Interviewer: The target is a bacterial MafI family immunity protein: MITRQDVVNKLISYLGHRISLEELVGWAENVMMEGEFEEHDLPLLRDIVARLGLSDTLAFGLSWEDCRNFLRSLGYDVEVRVTRLASNQ

The starting nanobody, numbered sequentially along its chain, is: QVQLVESGGGLVQAGGSLRLSCAASGFSISSKIMWWYRQAPGKEREWVAAINAKGRATWYADSVKGRFTISRDNAKNTVYLQMNSLKPEDTAVYYCNVRLKISSDRSRRYWGQGTQVTVSA

This is the structural model for those sequences.
Amino acid sequence: MITRQDVVNKLISYLGHRISLEELVGWAENVMMEGEFEEHDLPLLRDIVARLGLSDTLAFGLSWEDCRNFLRSLGYDVEVRVTRLASNQ
Amino acid sequence: QVQLVESGGGLVQAGGSLRLSCAASGFSISSKIMWWYRQAPGKEREWVAAINAKGRATWYADSVKGRFTISRDNAKNTVYLQMNSLKPEDTAVYYCNVRLKISSDRSRRYWGQGTQVTVSA
């Protein structure tokens, strides 16, 4: 059973470089193979996972803005913080 | 050698129907997700539909939901796209696609040559 939170966590892992694009796409295709999504969010989760499954193609890719838009559709806002590294001073 | 060959494209009037075929060789589709994409002149390639290996789950782009149906025939190693209620904006070259593992940590996508679909007003 794939939940809203499962998709959110996977996107966060990708954005945080804990998994590669290859790993994300492979995960998405595995989810598509099993085809079990929670009912409340089924159309949304299915569409996001399918879009992730084609993200290694030249025509589609997967931009930061794509990930931000997916997270927003899943109920999360995304903020980017930039801080000065102490060693630069 | 992995090969995908699309066929069934042509010229059709708006409101008409076409059935595309994607014949695969060099691998079995029975354990793979198969995809249809399309590309209109001057536009980015877009995905259209996907079907999982067991054929029980299908995915469609919003622009084609309710009009297109993807299916598979594992015995013929072939994937189909039934296109109904065609519109001029469906005019494109249609491609099928598969992603296959080539090593333990790498995969490659294979594309057919495409088949032209032209929908006249």
């Amino acid at each position: 059973m794939i939940t809203r939170q499962d998709v959110v966590n996977k996107l966060i892992s990708y954005l945080g470089h804990r998994i590669s694009l290859e790993e994300l796409v492979g995960w998405a295709e595995n989810v598509m193979m099993e085809g079990e999504f929670e009912e409340h969010d089924l159309p949304l989760l299915r569409d996001i996972v399918a879009r992730l499954g084609l993200s290694d193609t030249l025509a589609f890719g997967l931009s930061w803005e794509d990930c931000r838009n997916f997270l927003r559709s899943l109920g999360y806002d995304v903020e980017v913080r930039v801080t000065r590294l102490a060693s630069n001073q | 050698q992995v090969q995908l060959v699309e066929s069934g494209g042509g010229l059709v009037q708006a409101g008409g129907s076409l059935r595309l075929s994607c014949a695969a060789s060099g691998f079995s589709i029975s354990s793979k997700i198969m995809w249809w994409y399309r590309q209109a002149p001057g536009k980015e390639r877009e995905w259209v539909a996907a079907i999982n290996a067991k054929g029980r789950a299908t995915w469609y782009a919003d622009s084609v939901k309710g009009r297109f149906t993807i299916s598979r025939d594992n015995a013929k190693n072939t994937v189909y796209l039934q296109m109904n209620s065609l519109k001029p904006e469906d005019t494109a070259v249609y491609y099928c696609n598969v992603r296959l593992k080539i090593s333990s940590d790498r995969s490659r996508r294979y594309w057919g040559q495409g088949t032209q679909v032209t929908v006249s007003a």

Designer: Every structure here, and every gain, loss or tie, is a computed estimate rather than a measurement.

Interviewer: Describe the change in predicted affinity from Ile33Pro + Arg106Tyr + Arg109Phe in the binder.

Designer: Predicted affinity falls sharply, and the mutant cannot be placed reliably. In the parent, CDR3's Arg109 forms salt bridges with target Glu29 and Asp56, which phenylalanine cannot do. CDR1's Ile33 rests against target Glu29, Met32 and Met33, so proline there may also hurt.

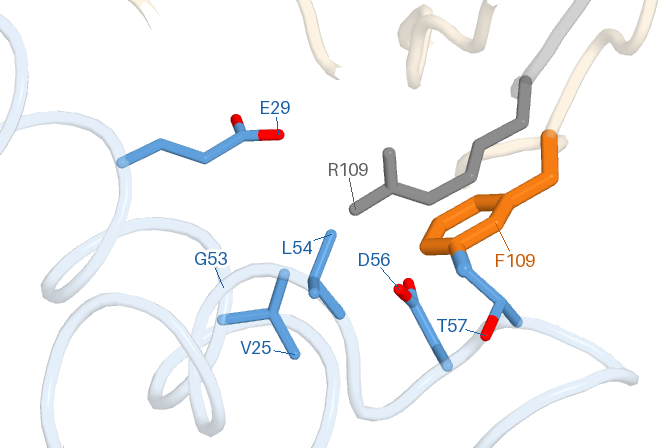
Arg109Phe near target Glu29 and Asp56, with the old side chain gray, the new one orange and target residues blue. Only one of the repeated predictions is pictured each time, with dashes for its possible hydrogen bonds; a bond that most other predictions lack is treated as absent in the text.

Interviewer: If we introduced Arg99Lys + Ile102Pro + Asp105Tyr, should we expect improvement?

Designer: No, expect a steep decline, with no dependable pose. Of these CDR3 residues, only Arg99 engages the target firmly, pairing with its Glu22, Glu29 and Asp56. Lysine may span that acidic patch less well, and proline could distort the loop.

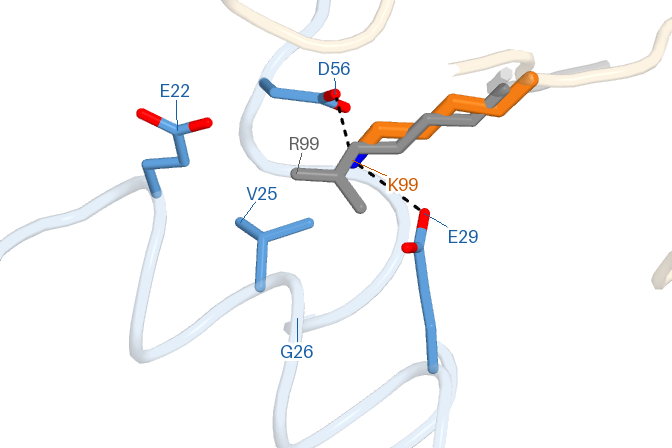
Arg99Lys beside target Glu22, Glu29 and Asp56.

Interviewer: Would the binder bind better or worse after Ala53Pro + Thr58Pro + Arg106Leu?

Designer: Better, by prediction, and this becomes the parent. In CDR2, Pro53 keeps alanine's contact with target Met33, Pro58 keeps the backbone hydrogen bond to target Arg46, and binder Ala57 gains one to that arginine. Position 106 still only grazes target Glu22. The prolines may steady CDR2, but no substitution is tested alone.

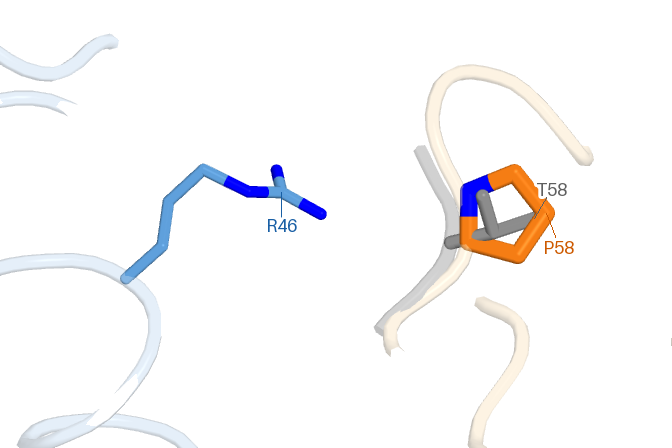
Thr58Pro beside target Arg46.

Interviewer: Is Ile33Val + Arg99Tyr + Ser107Asn an improvement or a regression over the parent?

Designer: A large predicted regression, without a trustworthy pose. Tyrosine lacks Arg99's charge, valine shortens the side chain facing the target's methionines, and asparagine may disturb Ser107's hydrogen bonds to target Glu22.

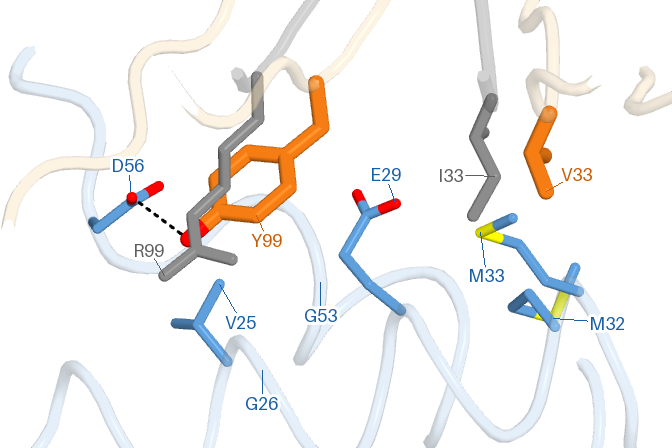
Arg99Tyr and Ile33Val near target Glu29, Met32, Met33 and Asp56.

Interviewer: How does predicted affinity change with Ala57Leu + Arg99Lys + Asp105Tyr?

Designer: It falls. Leu57 keeps the backbone bond to target Arg46, and Lys99 still pairs with target Glu29 and Asp56, but it loses Glu22 and Val25. Binder Ser107 also releases Glu22, and binder Trp111 leaves target Thr57. A new salt bridge from binder Lys65 to target Asp47 apparently cannot compensate.

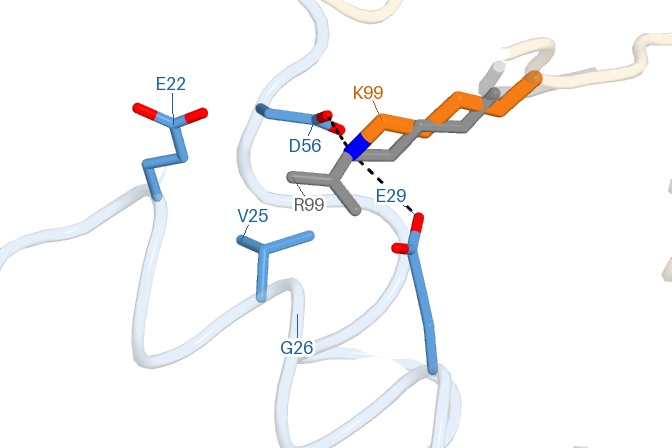
Arg99Lys among target Glu22, Val25, Glu29 and Asp56.

Interviewer: Should we expect Leu106Ile + Arg109Glu to help?

Designer: No, expect a severe decline, with no credible placement. Position 106 is peripheral, so the likelier cause is putting a negative charge where Arg109 paired with the target's negative Glu29 and Asp56.

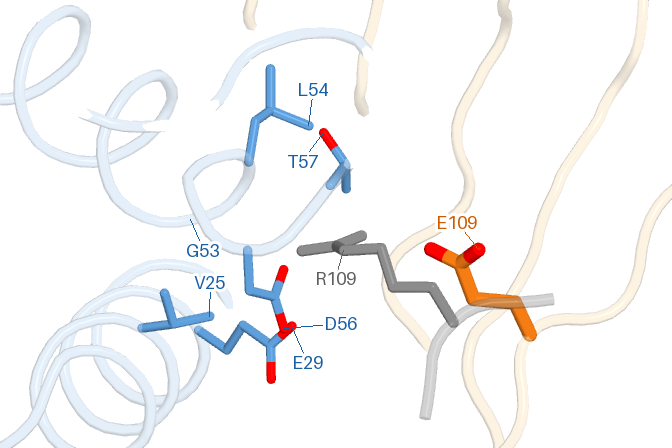
Arg109Glu near target Glu29, Asp56 and Thr57.

Interviewer: Better or worse after Ser31Glu + Trp35Leu + Pro53Trp?

Designer: Much worse, the prediction says, and the pose is uncertain. CDR1's Trp35 covers target Met32, Ala50 and Leu54, and leucine offers less surface. Binder Pro53 lies against target Met33, where tryptophan might crowd, while Ser31 only skims it.

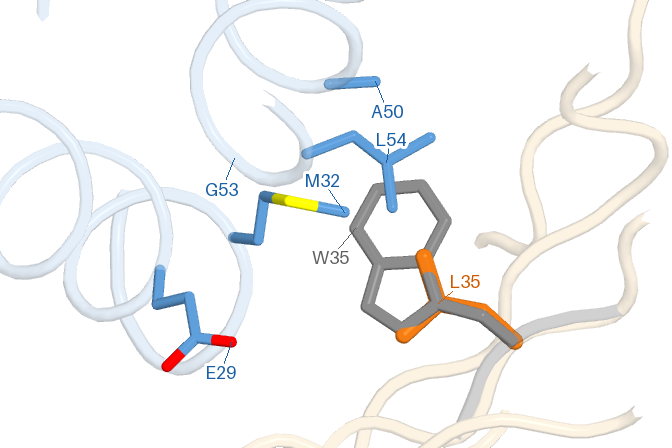
Trp35Leu laid onto the parent's pose, near target Met32, Ala50 and Leu54.

Interviewer: Is Ala57Leu + Arg99Lys + Leu106Asp an improvement or a regression?

Designer: A predicted regression. Binder positions 99 and 107 again lose target Glu22, and Asp106 makes no lasting contact. Arginine's broad guanidinium group probably reaches across the acidic patch better than lysine's single amine.

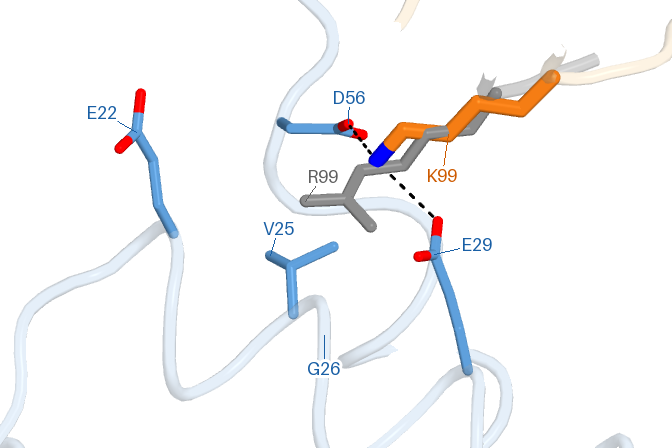
Arg99Lys with target Glu22, Glu29 and Asp56.

Interviewer: Describe the predicted effect of Ala57Leu + Arg99Lys + Leu106Asn.

Designer: Predicted affinity drops. The binder loses the same hold on target Glu22, and its Trp111 leaves target Thr57, though its Lys65 pairs with target Asp47. Neutral asparagine and charged aspartate at 106 both accompany a decline, which points toward the shared Ala57Leu + Arg99Lys.

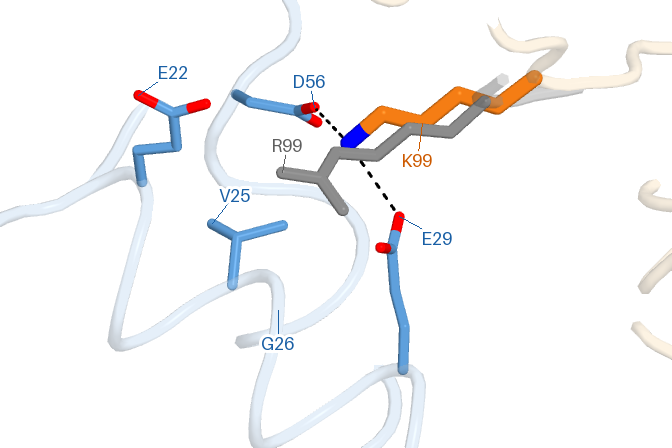
Arg99Lys near target Glu22, Val25, Glu29 and Asp56.

Interviewer: If we introduced Ile33Leu + Trp35Phe, should the binder improve?

Designer: Yes, improvement is expected, and this is the new parent. Leu33 keeps isoleucine's contacts with target Glu29, Met32 and Met33. Phe35 gives up tryptophan's hydrophobic contacts and merely brushes Glu29, while binder Pro58 loses its bond to target Arg46. However, framework Tyr37 now touches and hydrogen-bonds to target Thr57. The smaller ring may let the binder settle differently, but the contacts only partly explain the gain.

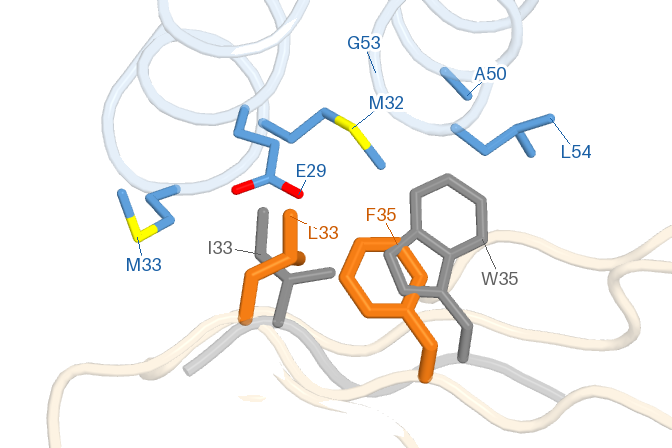
Ile33Leu and Trp35Phe facing target Glu29, Met32, Met33 and Leu54.

Interviewer: Would binding be better or worse after Leu33His + Pro58Gln?

Designer: Far worse, as modelled, with no reliable pose. Polar histidine may suit the target's Met32 and Met33 poorly. Pro58 hardly meets the target now, but glutamine could loosen CDR2.

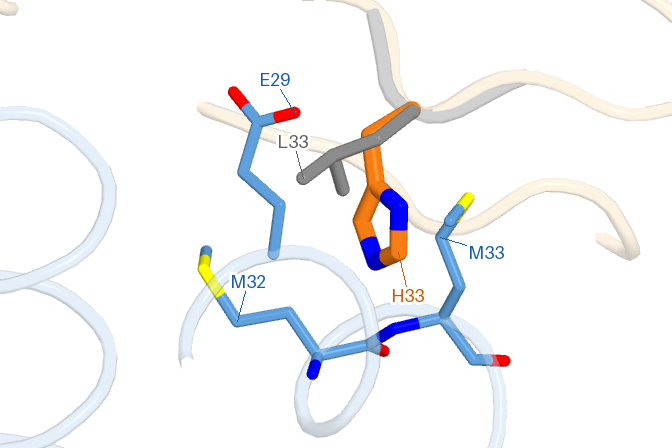
Leu33His laid onto the parent's pose, beside target Glu29, Met32 and Met33.

Interviewer: Does Trp59Phe + Arg99Lys improve on the parent or regress?

Designer: It is predicted to regress. In CDR2, Phe59 still lies against target Met32, Arg46 and Ala50, but lacks the ring NH for tryptophan's hydrogen bond to the Arg46 backbone. Lys99 again misses target Glu22 and Val25, and binder Asp62 approaches the like-charged target Asp47.

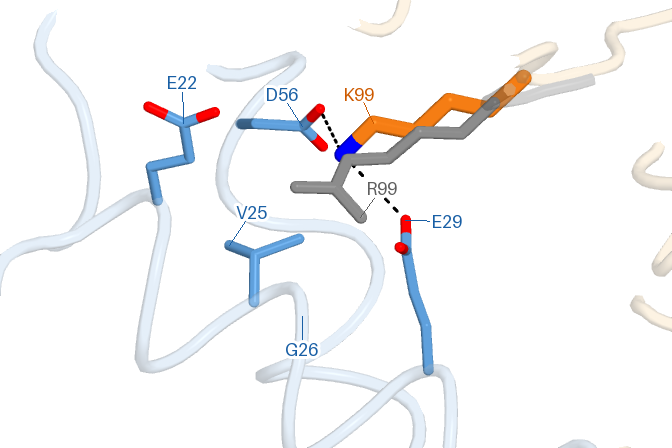
Arg99Lys facing target Glu22, Val25, Glu29 and Asp56.

Interviewer: What happens to predicted affinity with Ala57Leu + Pro58Thr + Arg109His?

Designer: It falls steeply. His109 hydrogen-bonds to target Asp56, but arginine's salt bridges and its bond to the target's Gly53 backbone vanish, plausibly because histidine is shorter and mostly neutral. The backbone bond to target Arg46 shifts from binder position 57 to Thr58, and binder Asn52 loses its bond to target Met32.

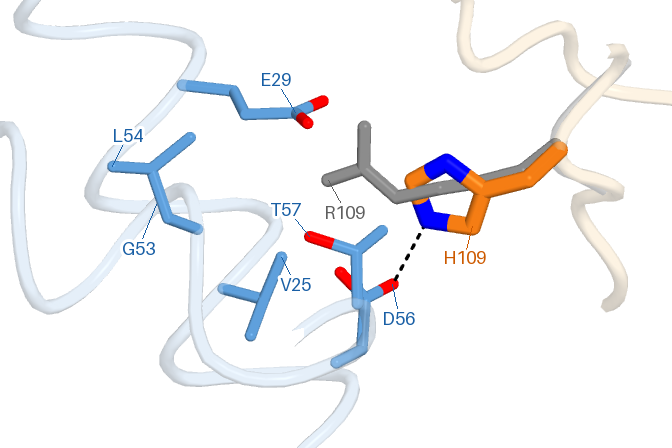
Arg109His near target Glu29, Gly53 and Asp56.

Interviewer: Should we expect a gain from Arg99Ser + Ser107Asp?

Designer: No, expect a large decline. Ser99 scarcely reaches target Glu29 and forms none of arginine's salt bridges. Asp107 trades a backbone bond to target Glu22 for a place near Glu29, where like charges probably repel.

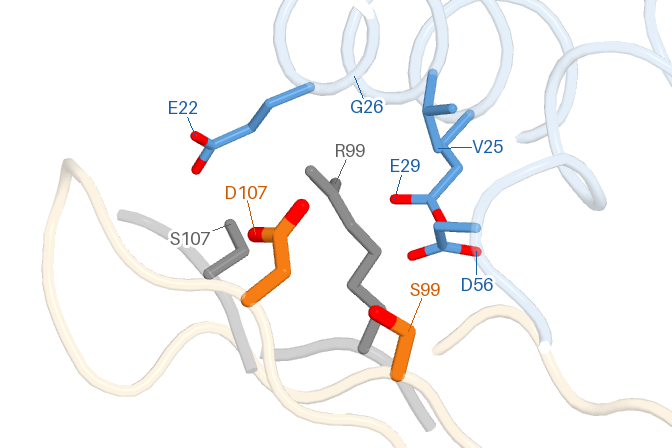
Arg99Ser and Ser107Asp near target Glu22, Glu29 and Asp56.

Interviewer: Better or worse after Leu33Tyr + Ala57Ser + Arg109Leu?

Designer: Much worse, by prediction, and no convincing pose emerges. Leucine cannot replace Arg109's salt bridges, and tyrosine may be too bulky against target Met32 and Met33. Serine could in principle keep Ala57's backbone bond.

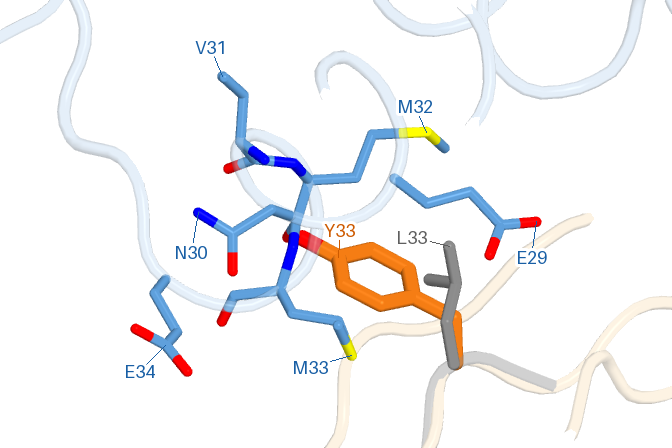
Leu33Tyr laid onto the parent's pose, near target Glu29, Met32 and Met33.

Interviewer: Is Phe35Arg + Asn52Asp an improvement or a regression?

Designer: A major predicted regression, with the pose unresolved. Arginine brings charge near the target's hydrophobic Met32 and Leu54. Aspartate lacks the amide NH that Asn52 probably donates to the Met32 backbone. Either could be responsible.

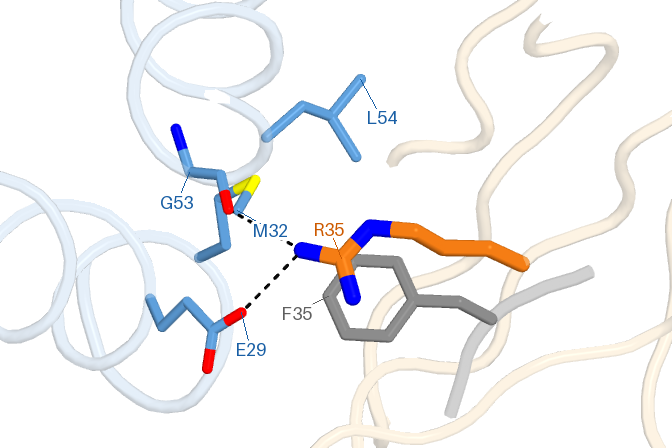
Phe35Arg near target Glu29, Met32 and Leu54.

Interviewer: Which design comes out best?

Designer: The one carrying Ala53Pro + Thr58Pro + Arg106Leu and Ile33Leu + Trp35Phe. It is predicted to bind far better than the start, with moderate confidence in the interface: QVQLVESGGGLVQAGGSLRLSCAASGFSISSKLMFWYRQAPGKEREWVAAINPKGRAPWYADSVKGRFTISRDNAKNTVYLQMNSLKPEDTAVYYCNVRLKISSDLSRRYWGQGTQVTVSA

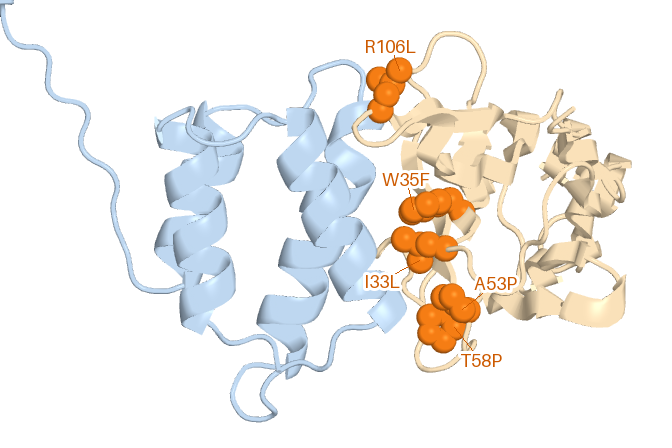
The final complex, target pale blue and binder pale orange, with side chains that differ from the start as orange spheres.

Interviewer: What does this target want from a binder?

Designer: The predictions favor arginines at binder positions 99 and 109 against the target's acidic Glu22, Glu29 and Asp56, supported by Ser107. Every mutant replacing either arginine fares worse, even with lysine at 99, although other substitutions always come along.

Around the target's Met32 and Met33, they favor an aliphatic residue such as leucine at binder position 33, a compact Pro53 and a hydrogen-bonding Asn52. Binder Trp59 and the Ala57 backbone hold target Arg46, with proline at 58. Phenylalanine suits position 35 alongside Leu33, while framework Trp47 meets target Leu54, and Tyr37 and Trp111 meet target Thr57.

The predictions argue against acidic residues facing the acidic patch and, more tentatively, against polar or bulky replacements beside the methionines.